Client: One target arginine touches both acidic and aromatic side chains of my 72-residue minibinder. The target is a MerR family DNA-binding transcriptional regulator from Paracoccus.

Target sequence: MRDDDLLTIGQMCETFGVTPRTLRFYESRKLITPLRQGQLRLYSRRERGRLTLILRGRRFGFSLDEMGRLLDLYEPAGDNAAQLRATVDIARRRLAEIRLQHEELLDIIEDLEARVRATDEMLARSGAHSSDQPVKDEP

Starting binder: SEEEEEIEQIEGLLEDPGTHNLVMIFFREPILRFIERAGRVLAEHPGADPRLREVYERALAIKRRFDELDAQ

A model of the two together, with the target as the first chain:
Amino acid sequence: MRDDDLLTIGQMCETFGVTPRTLRFYESRKLITPLRQGQLRLYSRRERGRLTLILRGRRFGFSLDEMGRLLDLYEPAGDNAAQLRATVDIARRRLAEIRLQHEELLDIIEDLEARVRATDEMLARSGAHSSDQPVKDEP
Amino acid sequence: SEEEEEIEQIEGLLEDPGTHNLVMIFFREPILRFIERAGRVLAEHPGADPRLREVYERALAIKRRFDELDAQ
């Protein structure tokens, strides 16, 4: 047991950029299980790894329920084919969703680039006109 | 470094078999990319960065573990 690997809740928040409320929420969902010493919550190396996994999974768009279910499917004495199958199914669905979002973002990028070019040209004309051409009072 | 911290967290996750499928999904490709980049730097500047070499060797050990998991 590596006692020198324990972090307080404040240290966890600083290290991972999360709030205490987030950590308590993950504890309530049984995704993270800190050691309890009275009112102190202490986070082992194992729990820091699990938080890293949770944060990465959320970036991939996995829900907390999905990640919790996948972790709960683990069978120490089995081949864990059910866990693997469920993990791949969720990942494949999420990949399809991300690919659709990627196509939409490419369209948005193209539209915004065109608008920026047009606006930059208008600003260049306005700047040159206003700085170099005082109002004349005759033809 | 960010890579060293992530490698430390992956090493910890690998001690927990229940996480292995998710670890493979989330971290296998990033580890492979780091190995390729760090390997190139170390080939070009041998011995210039002992800390990078240490982290690189840890990443290689993680990759061996990932390869064993794929073979299961």

Consultant: That is Arg56, which lies between an arginine cluster and a hydrophobic patch. All structures and binding effects here are computed predictions, not laboratory measurements. Each round edits the binder and is compared with the reference, the best design so far.

Client: Round 1 is Ile25Val in helix 2, where the isoleucine grazes the target's Phe60, Thr87 and Ala91. What happens?

Consultant: It ranks worse. The binder has no reliable placement, so I can only infer that the lost carbon helps cover the patch's edge.

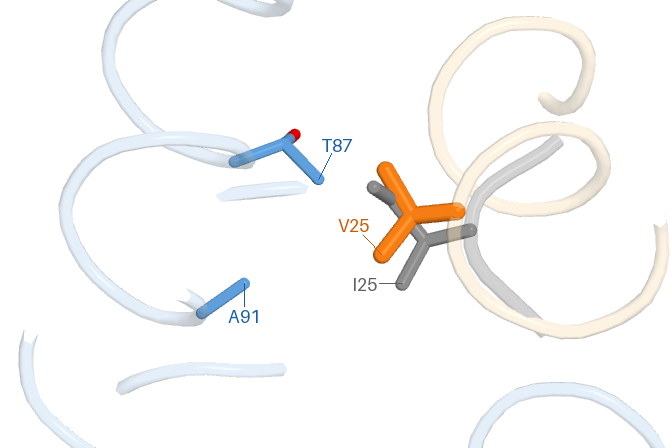
Ile25Val near target Thr87 and Ala91, with the old side chain gray, the new one orange and target residues blue. Here and below, any dashes link polar atoms that lie close in one sampled model; the text follows the consensus of the predictions, so the two can differ.

Client: Round 2 is Asp67Glu in helix 3. The aspartate has no lasting target contact.

Consultant: The edit is computed to be unfavorable. Glutamate finds no steady partner either, so contacts don't explain this result.

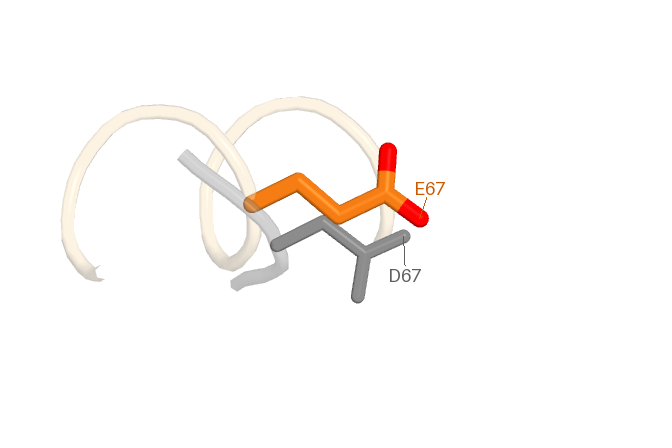
Asp67Glu, with no target residue close enough to draw.

Client: Round 3 combines Glu11Lys, Thr19Ile and Phe27Tyr. Glu11 in helix 1 forms a salt bridge with target Arg45, while in helix 2, Thr19 rests on target Leu53 and Phe27 on Arg56.

Consultant: This variant ranks far worse, and its placement is uncertain. Lysine may repel Arg45, but the effects of the edits can't be separated.

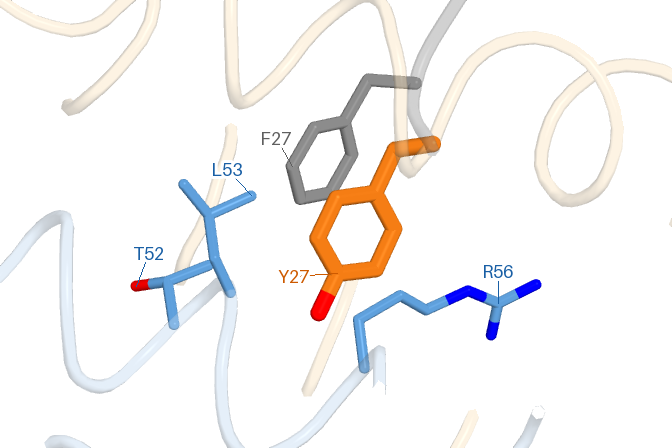
Phe27Tyr beside target Thr52, Leu53 and Arg56.

Client: Round 4 brings Gln9Thr, Glu11Trp and Asp16Ala. Gln9 in helix 1 touches target Arg48 and Thr52 and hydrogen-bonds to the Gly49 backbone. Glu11 pairs with target Arg45, and the loop residue Asp16 with target Arg46 and Arg50.

Consultant: It is expected to be a far weaker binder. No dependable complex emerges. Removing acids that face the arginine cluster is a plausible cause, though no edit is isolated.

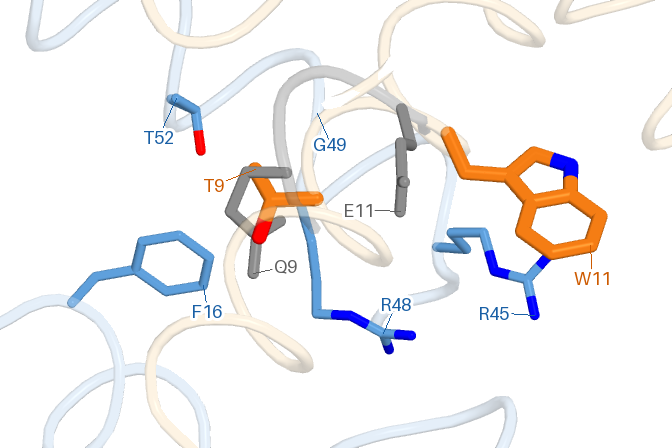
Gln9Thr and Glu11Trp near target Arg45, Arg48, Gly49 and Thr52.

Client: Round 5 is Phe26Leu in helix 2. The phenylalanine lies against target Leu53, Arg56, Gly57, Phe60 and Phe62, with a backbone hydrogen bond to Arg56.

Consultant: That is computed to be highly unfavorable, and the binding position becomes unclear. Leucine is still hydrophobic, so the pocket probably needs the ring's size and flat shape.

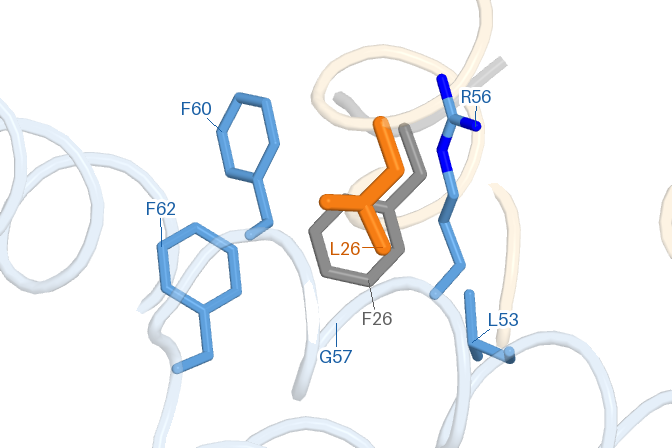
Phe26Leu among target Leu53, Arg56, Gly57, Phe60 and Phe62.

Client: Round 6 has Glu6Gln, Leu13Glu and Asn21Leu. In helix 1, Glu6 forms a salt bridge with target Arg56, and Leu13 touches target Gly49 and Leu53. Asn21 in helix 2 hydrogen-bonds to target Gln83 and leans on Leu84.

Consultant: It ranks far worse, with no trustworthy contacts to read. Losing a charge pair, putting an acid against a nonpolar surface and removing a hydrogen-bonding amide could each contribute.

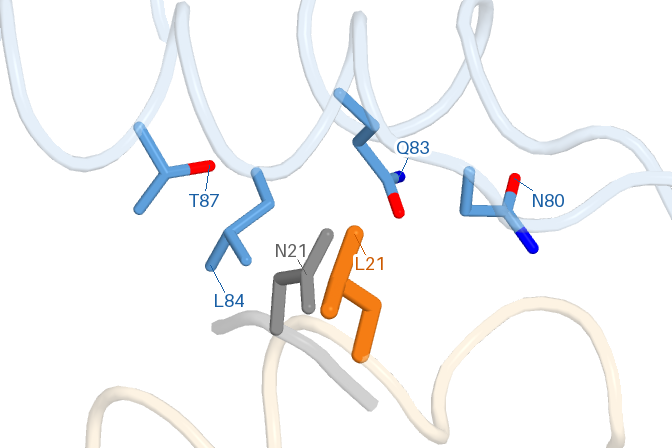
Asn21Leu near target Asn80, Gln83, Leu84 and Thr87.

Client: Round 7 is Phe27Leu, replacing the ring against target Arg56. How does it fare?

Consultant: A weaker binder is expected. Its position is unresolved, but an aromatic face may suit arginine's flat, charged end better than leucine does.

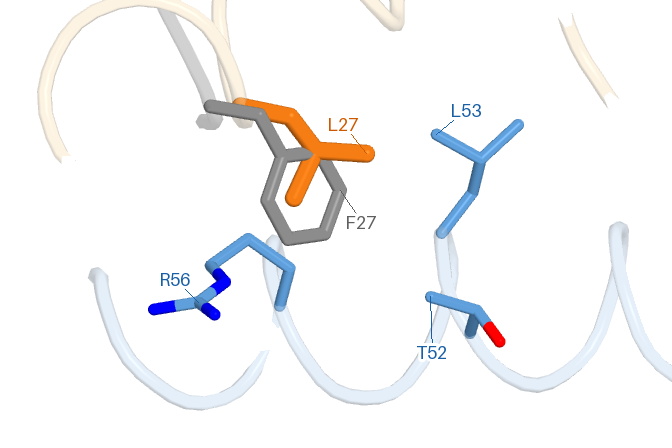
Phe27Leu beside target Thr52, Leu53 and Arg56.

Client: Round 8 joins Glu6Leu, Gly12Glu and Ile25Val. Glu6 pairs with target Arg56, Gly12 in helix 1 just reaches target Arg45, and Ile25 grazes target Phe60, Thr87 and Ala91.

Consultant: This ranks better and replaces the start as the reference. Leu6 gives up the salt bridge and only brushes target Thr52. Glu12 lies along Arg45 and forms a salt bridge with it, while binder Glu15 loses its own. Val25 settles against Thr87. Elsewhere, Gln9 gains packing with target Gly49, Leu22 reaches target Met67, and Asn21 hydrogen-bonds to the target's Asn80 backbone.

The new acid may help, but that is untested alone. Since Ile25Val ranks worse by itself, either its effect depends on context or its companions outweigh it.

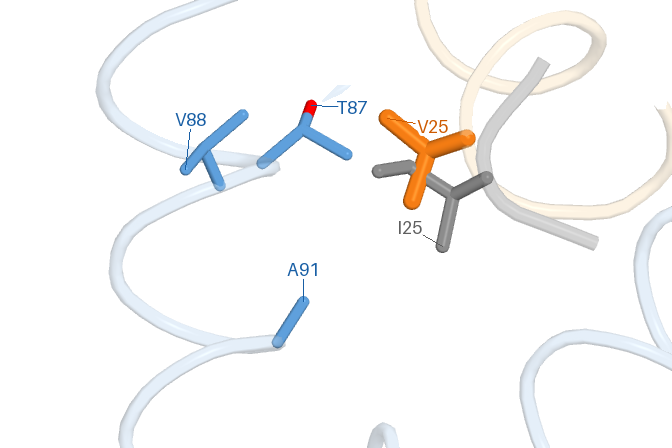
Ile25Val near target Thr87, Val88 and Ala91.

Client: Round 9 is Phe26Tyr. The ring occupies the same pocket, now also touching target Met67.

Consultant: It ranks far worse and has no convincing placement. The pocket probably lacks room or a partner for the hydroxyl. Together with the leucine result, this suggests a close fit to phenylalanine.

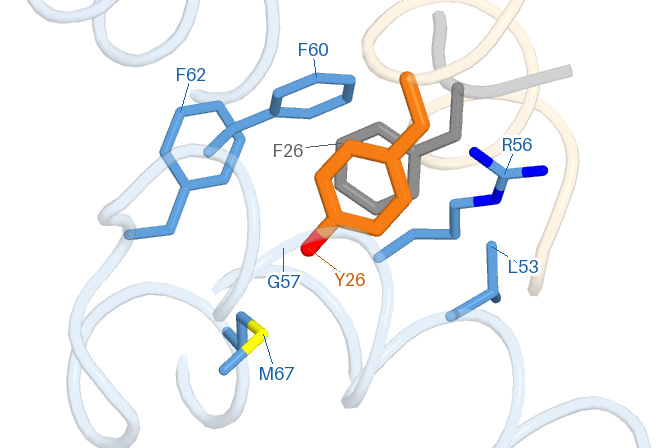
Phe26Tyr among target Leu53, Arg56, Gly57, Phe60, Phe62 and Met67.

Client: Round 10 is Pro17Leu. The proline begins helix 2 and sits against target Tyr74.

Consultant: The edit is computed to be strongly unfavorable, leaving the complex ill-defined. Proline may both stack on the tyrosine and hold the start of the helix in shape, which flexible leucine would do less well.

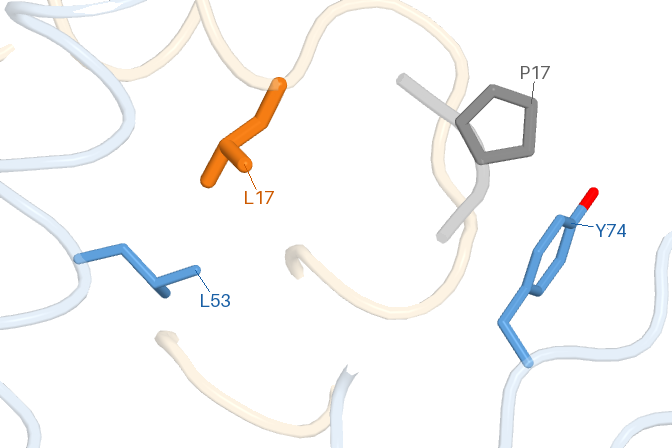
Pro17Leu laid onto the earlier design's pose, near target Leu53 and Tyr74.

Client: Round 11 combines Leu13Trp, Val25Leu and Phe26Val. Leu13 touches target Gly49 and Leu53, Val25 touches target Thr87, and Phe26 fills its pocket.

Consultant: A much weaker binder is expected, with no reliable arrangement. Losing the ring could be enough, given the single edits there, although the bulkier replacements may add to the cost.

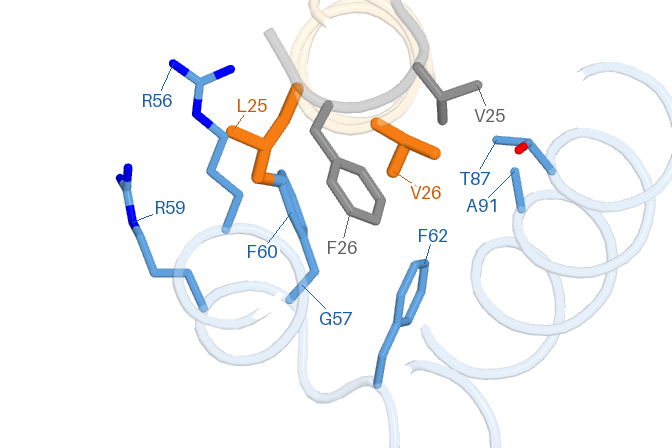
Phe26Val and Val25Leu near target Arg56, Phe60, Phe62 and Thr87.

Client: Round 12 is Gln9Ile, Leu13Ala and Asn21Phe. Gln9 meets target Arg48, Gly49 and Thr52, and Leu13 meets Gly49 and Leu53. Asn21 hydrogen-bonds to target Asn80 and Gln83 and touches Leu84.

Consultant: The set ranks far worse, and its contacts are uncertain. Phenylalanine cannot replace asparagine's side-chain hydrogen bonds, which may matter, but the helix 1 edits could share the blame.

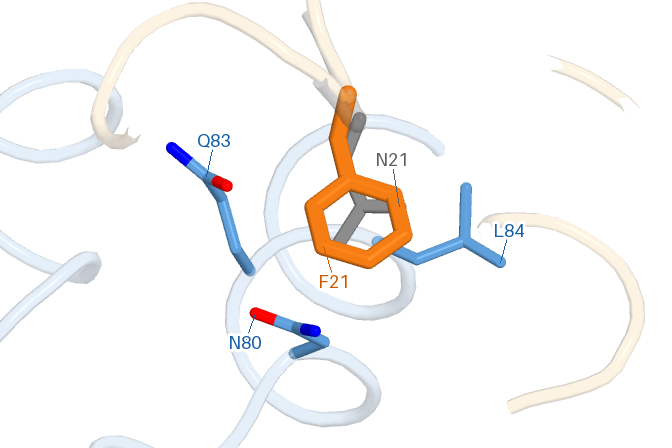
Asn21Phe beside target Asn80, Gln83 and Leu84.

Client: Round 13 has Leu13Ser, Asn21Ser and Phe27Leu. Leu13 and Asn21 start with those same partners, and Phe27 lies against target Thr52, Leu53 and Arg56.

Consultant: It is computed to be very unfavorable. Ser13 hydrogen-bonds to the target's Gly49 backbone and touches Leu53. Ser21 touches target Gln83 and Leu84 but hydrogen-bonds to Thr87 instead, and Leu27 keeps only Arg56. Nearby, Gln9 hydrogen-bonds to Arg56, Glu12 moves its salt bridge to target Arg48, and Glu15 regains Arg45. The new polar contacts apparently cannot make up for the lost nonpolar surface and asparagine's bonds.

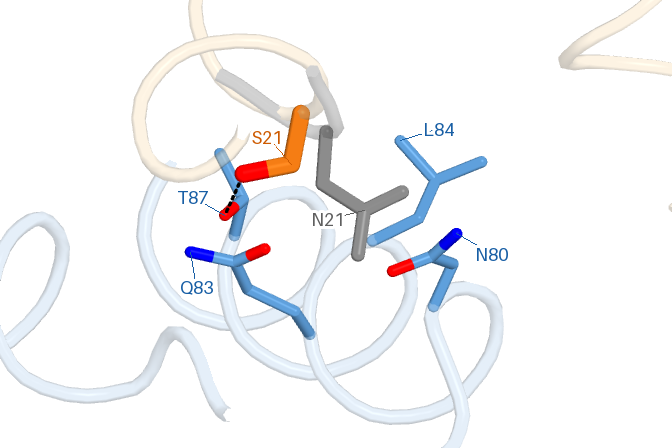
Asn21Ser near target Asn80, Gln83, Leu84 and Thr87.

Client: Round 14 is Gln9Gly. The glutamine touches target Arg48, Gly49 and Thr52 and hydrogen-bonds to the Gly49 backbone.

Consultant: This is expected to be a stronger binder and becomes the reference. Gly9 only skims Gly49 and Thr52, and Phe26 loses its backbone hydrogen bond to target Arg56. These contacts don't explain the gain. Perhaps removing the side chain lets helix 1 sit more comfortably.

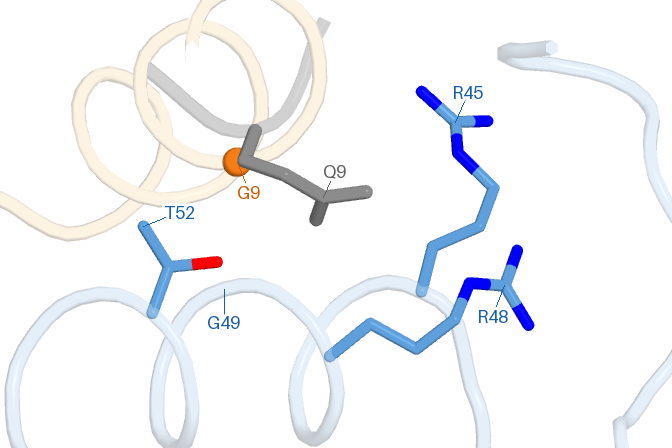
Gln9Gly near target Arg45, Arg48, Gly49 and Thr52.

Client: Round 15 brings Glu11Asp, Leu13Phe and Leu22Pro. Glu11 now has no steady partner, and Leu13 touches target Gly49 and Leu53. Leu22 in helix 2 nestles among target Leu53, Leu70, Leu71 and Gln83.

Consultant: It ranks far worse, without a credible placement. Proline inside a helix probably disturbs the backbone as well as removing leucine's packing, though the other edits may contribute.

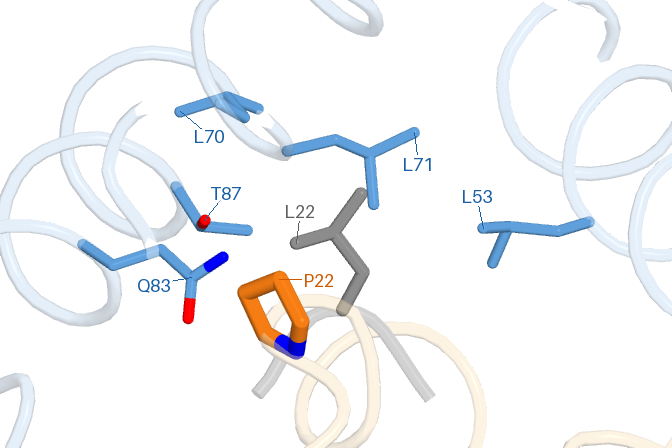
Leu22Pro laid onto the earlier design's pose, near target Leu53, Leu70, Leu71 and Gln83.

Client: Round 16 combines Val23Ala, Asp49Asn and Asp70Ser. Val23 in helix 2 brushes target Leu53. Neither Asp49, in a loop, nor Asp70, in helix 3, has a lasting target contact.

Consultant: The combination is computed to be favorable and becomes the reference. Ala23 still brushes Leu53, Asn49 has no steady partner, and Ser70 grazes target Leu84. Glu11 gains packing against target Arg45, and Glu12 gains packing and a salt bridge with target Arg48, while Leu13 loses its contacts with Gly49 and Leu53. Helix 1 may shift toward the arginines, but no single edit can take the credit.

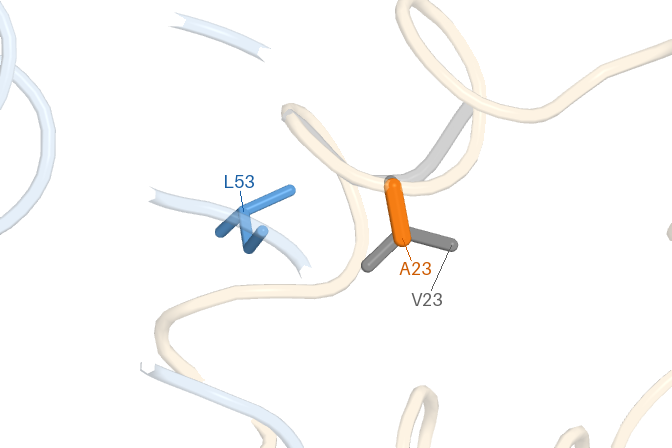
Val23Ala beside target Leu53.

Client: Which design is best overall?

Consultant: The round 16 design, which ranks far better than the start and has a confidently predicted interface. It carries Glu6Leu, Gln9Gly, Gly12Glu, Val23Ala, Ile25Val, Asp49Asn and Asp70Ser.

Final sequence: SEEEELIEGIEELLEDPGTHNLAMVFFREPILRFIERAGRVLAEHPGANPRLREVYERALAIKRRFDELSAQ

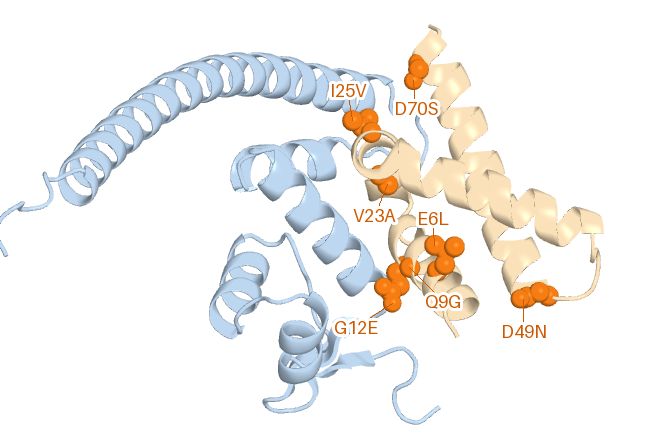
The final complex, with the target pale blue, the binder pale orange and side chains that differ from the start as orange spheres.

Client: What does this target want from a binder?

Consultant: The predictions favor a closely fitted hydrophobic face on helix 2. Single edits support Phe26 in the pocket by target Phe60 and Phe62, Phe27 against target Arg56, and Pro17 on target Tyr74. Binder Thr19, Leu22 and Val25 complete that face, while Gly18 and Asn21 hydrogen-bond to target Gln83. From helix 3, Phe66 and Leu69 cover target Leu84, and Arg65 hydrogen-bonds to the target's Gly78 backbone.

They also favor glycine at binder position 9 and acids at 11, 12, 15 and 16 facing target Arg45, Arg46, Arg48 and Arg50, though the case for the acids rests on contacts and combined edits. They argue against leucine at 17, 26 or 27, tyrosine at 26 and glutamate at 67. With less certainty, they discourage replacing Asn21, putting proline inside helix 2, or setting a positive charge opposite the arginines.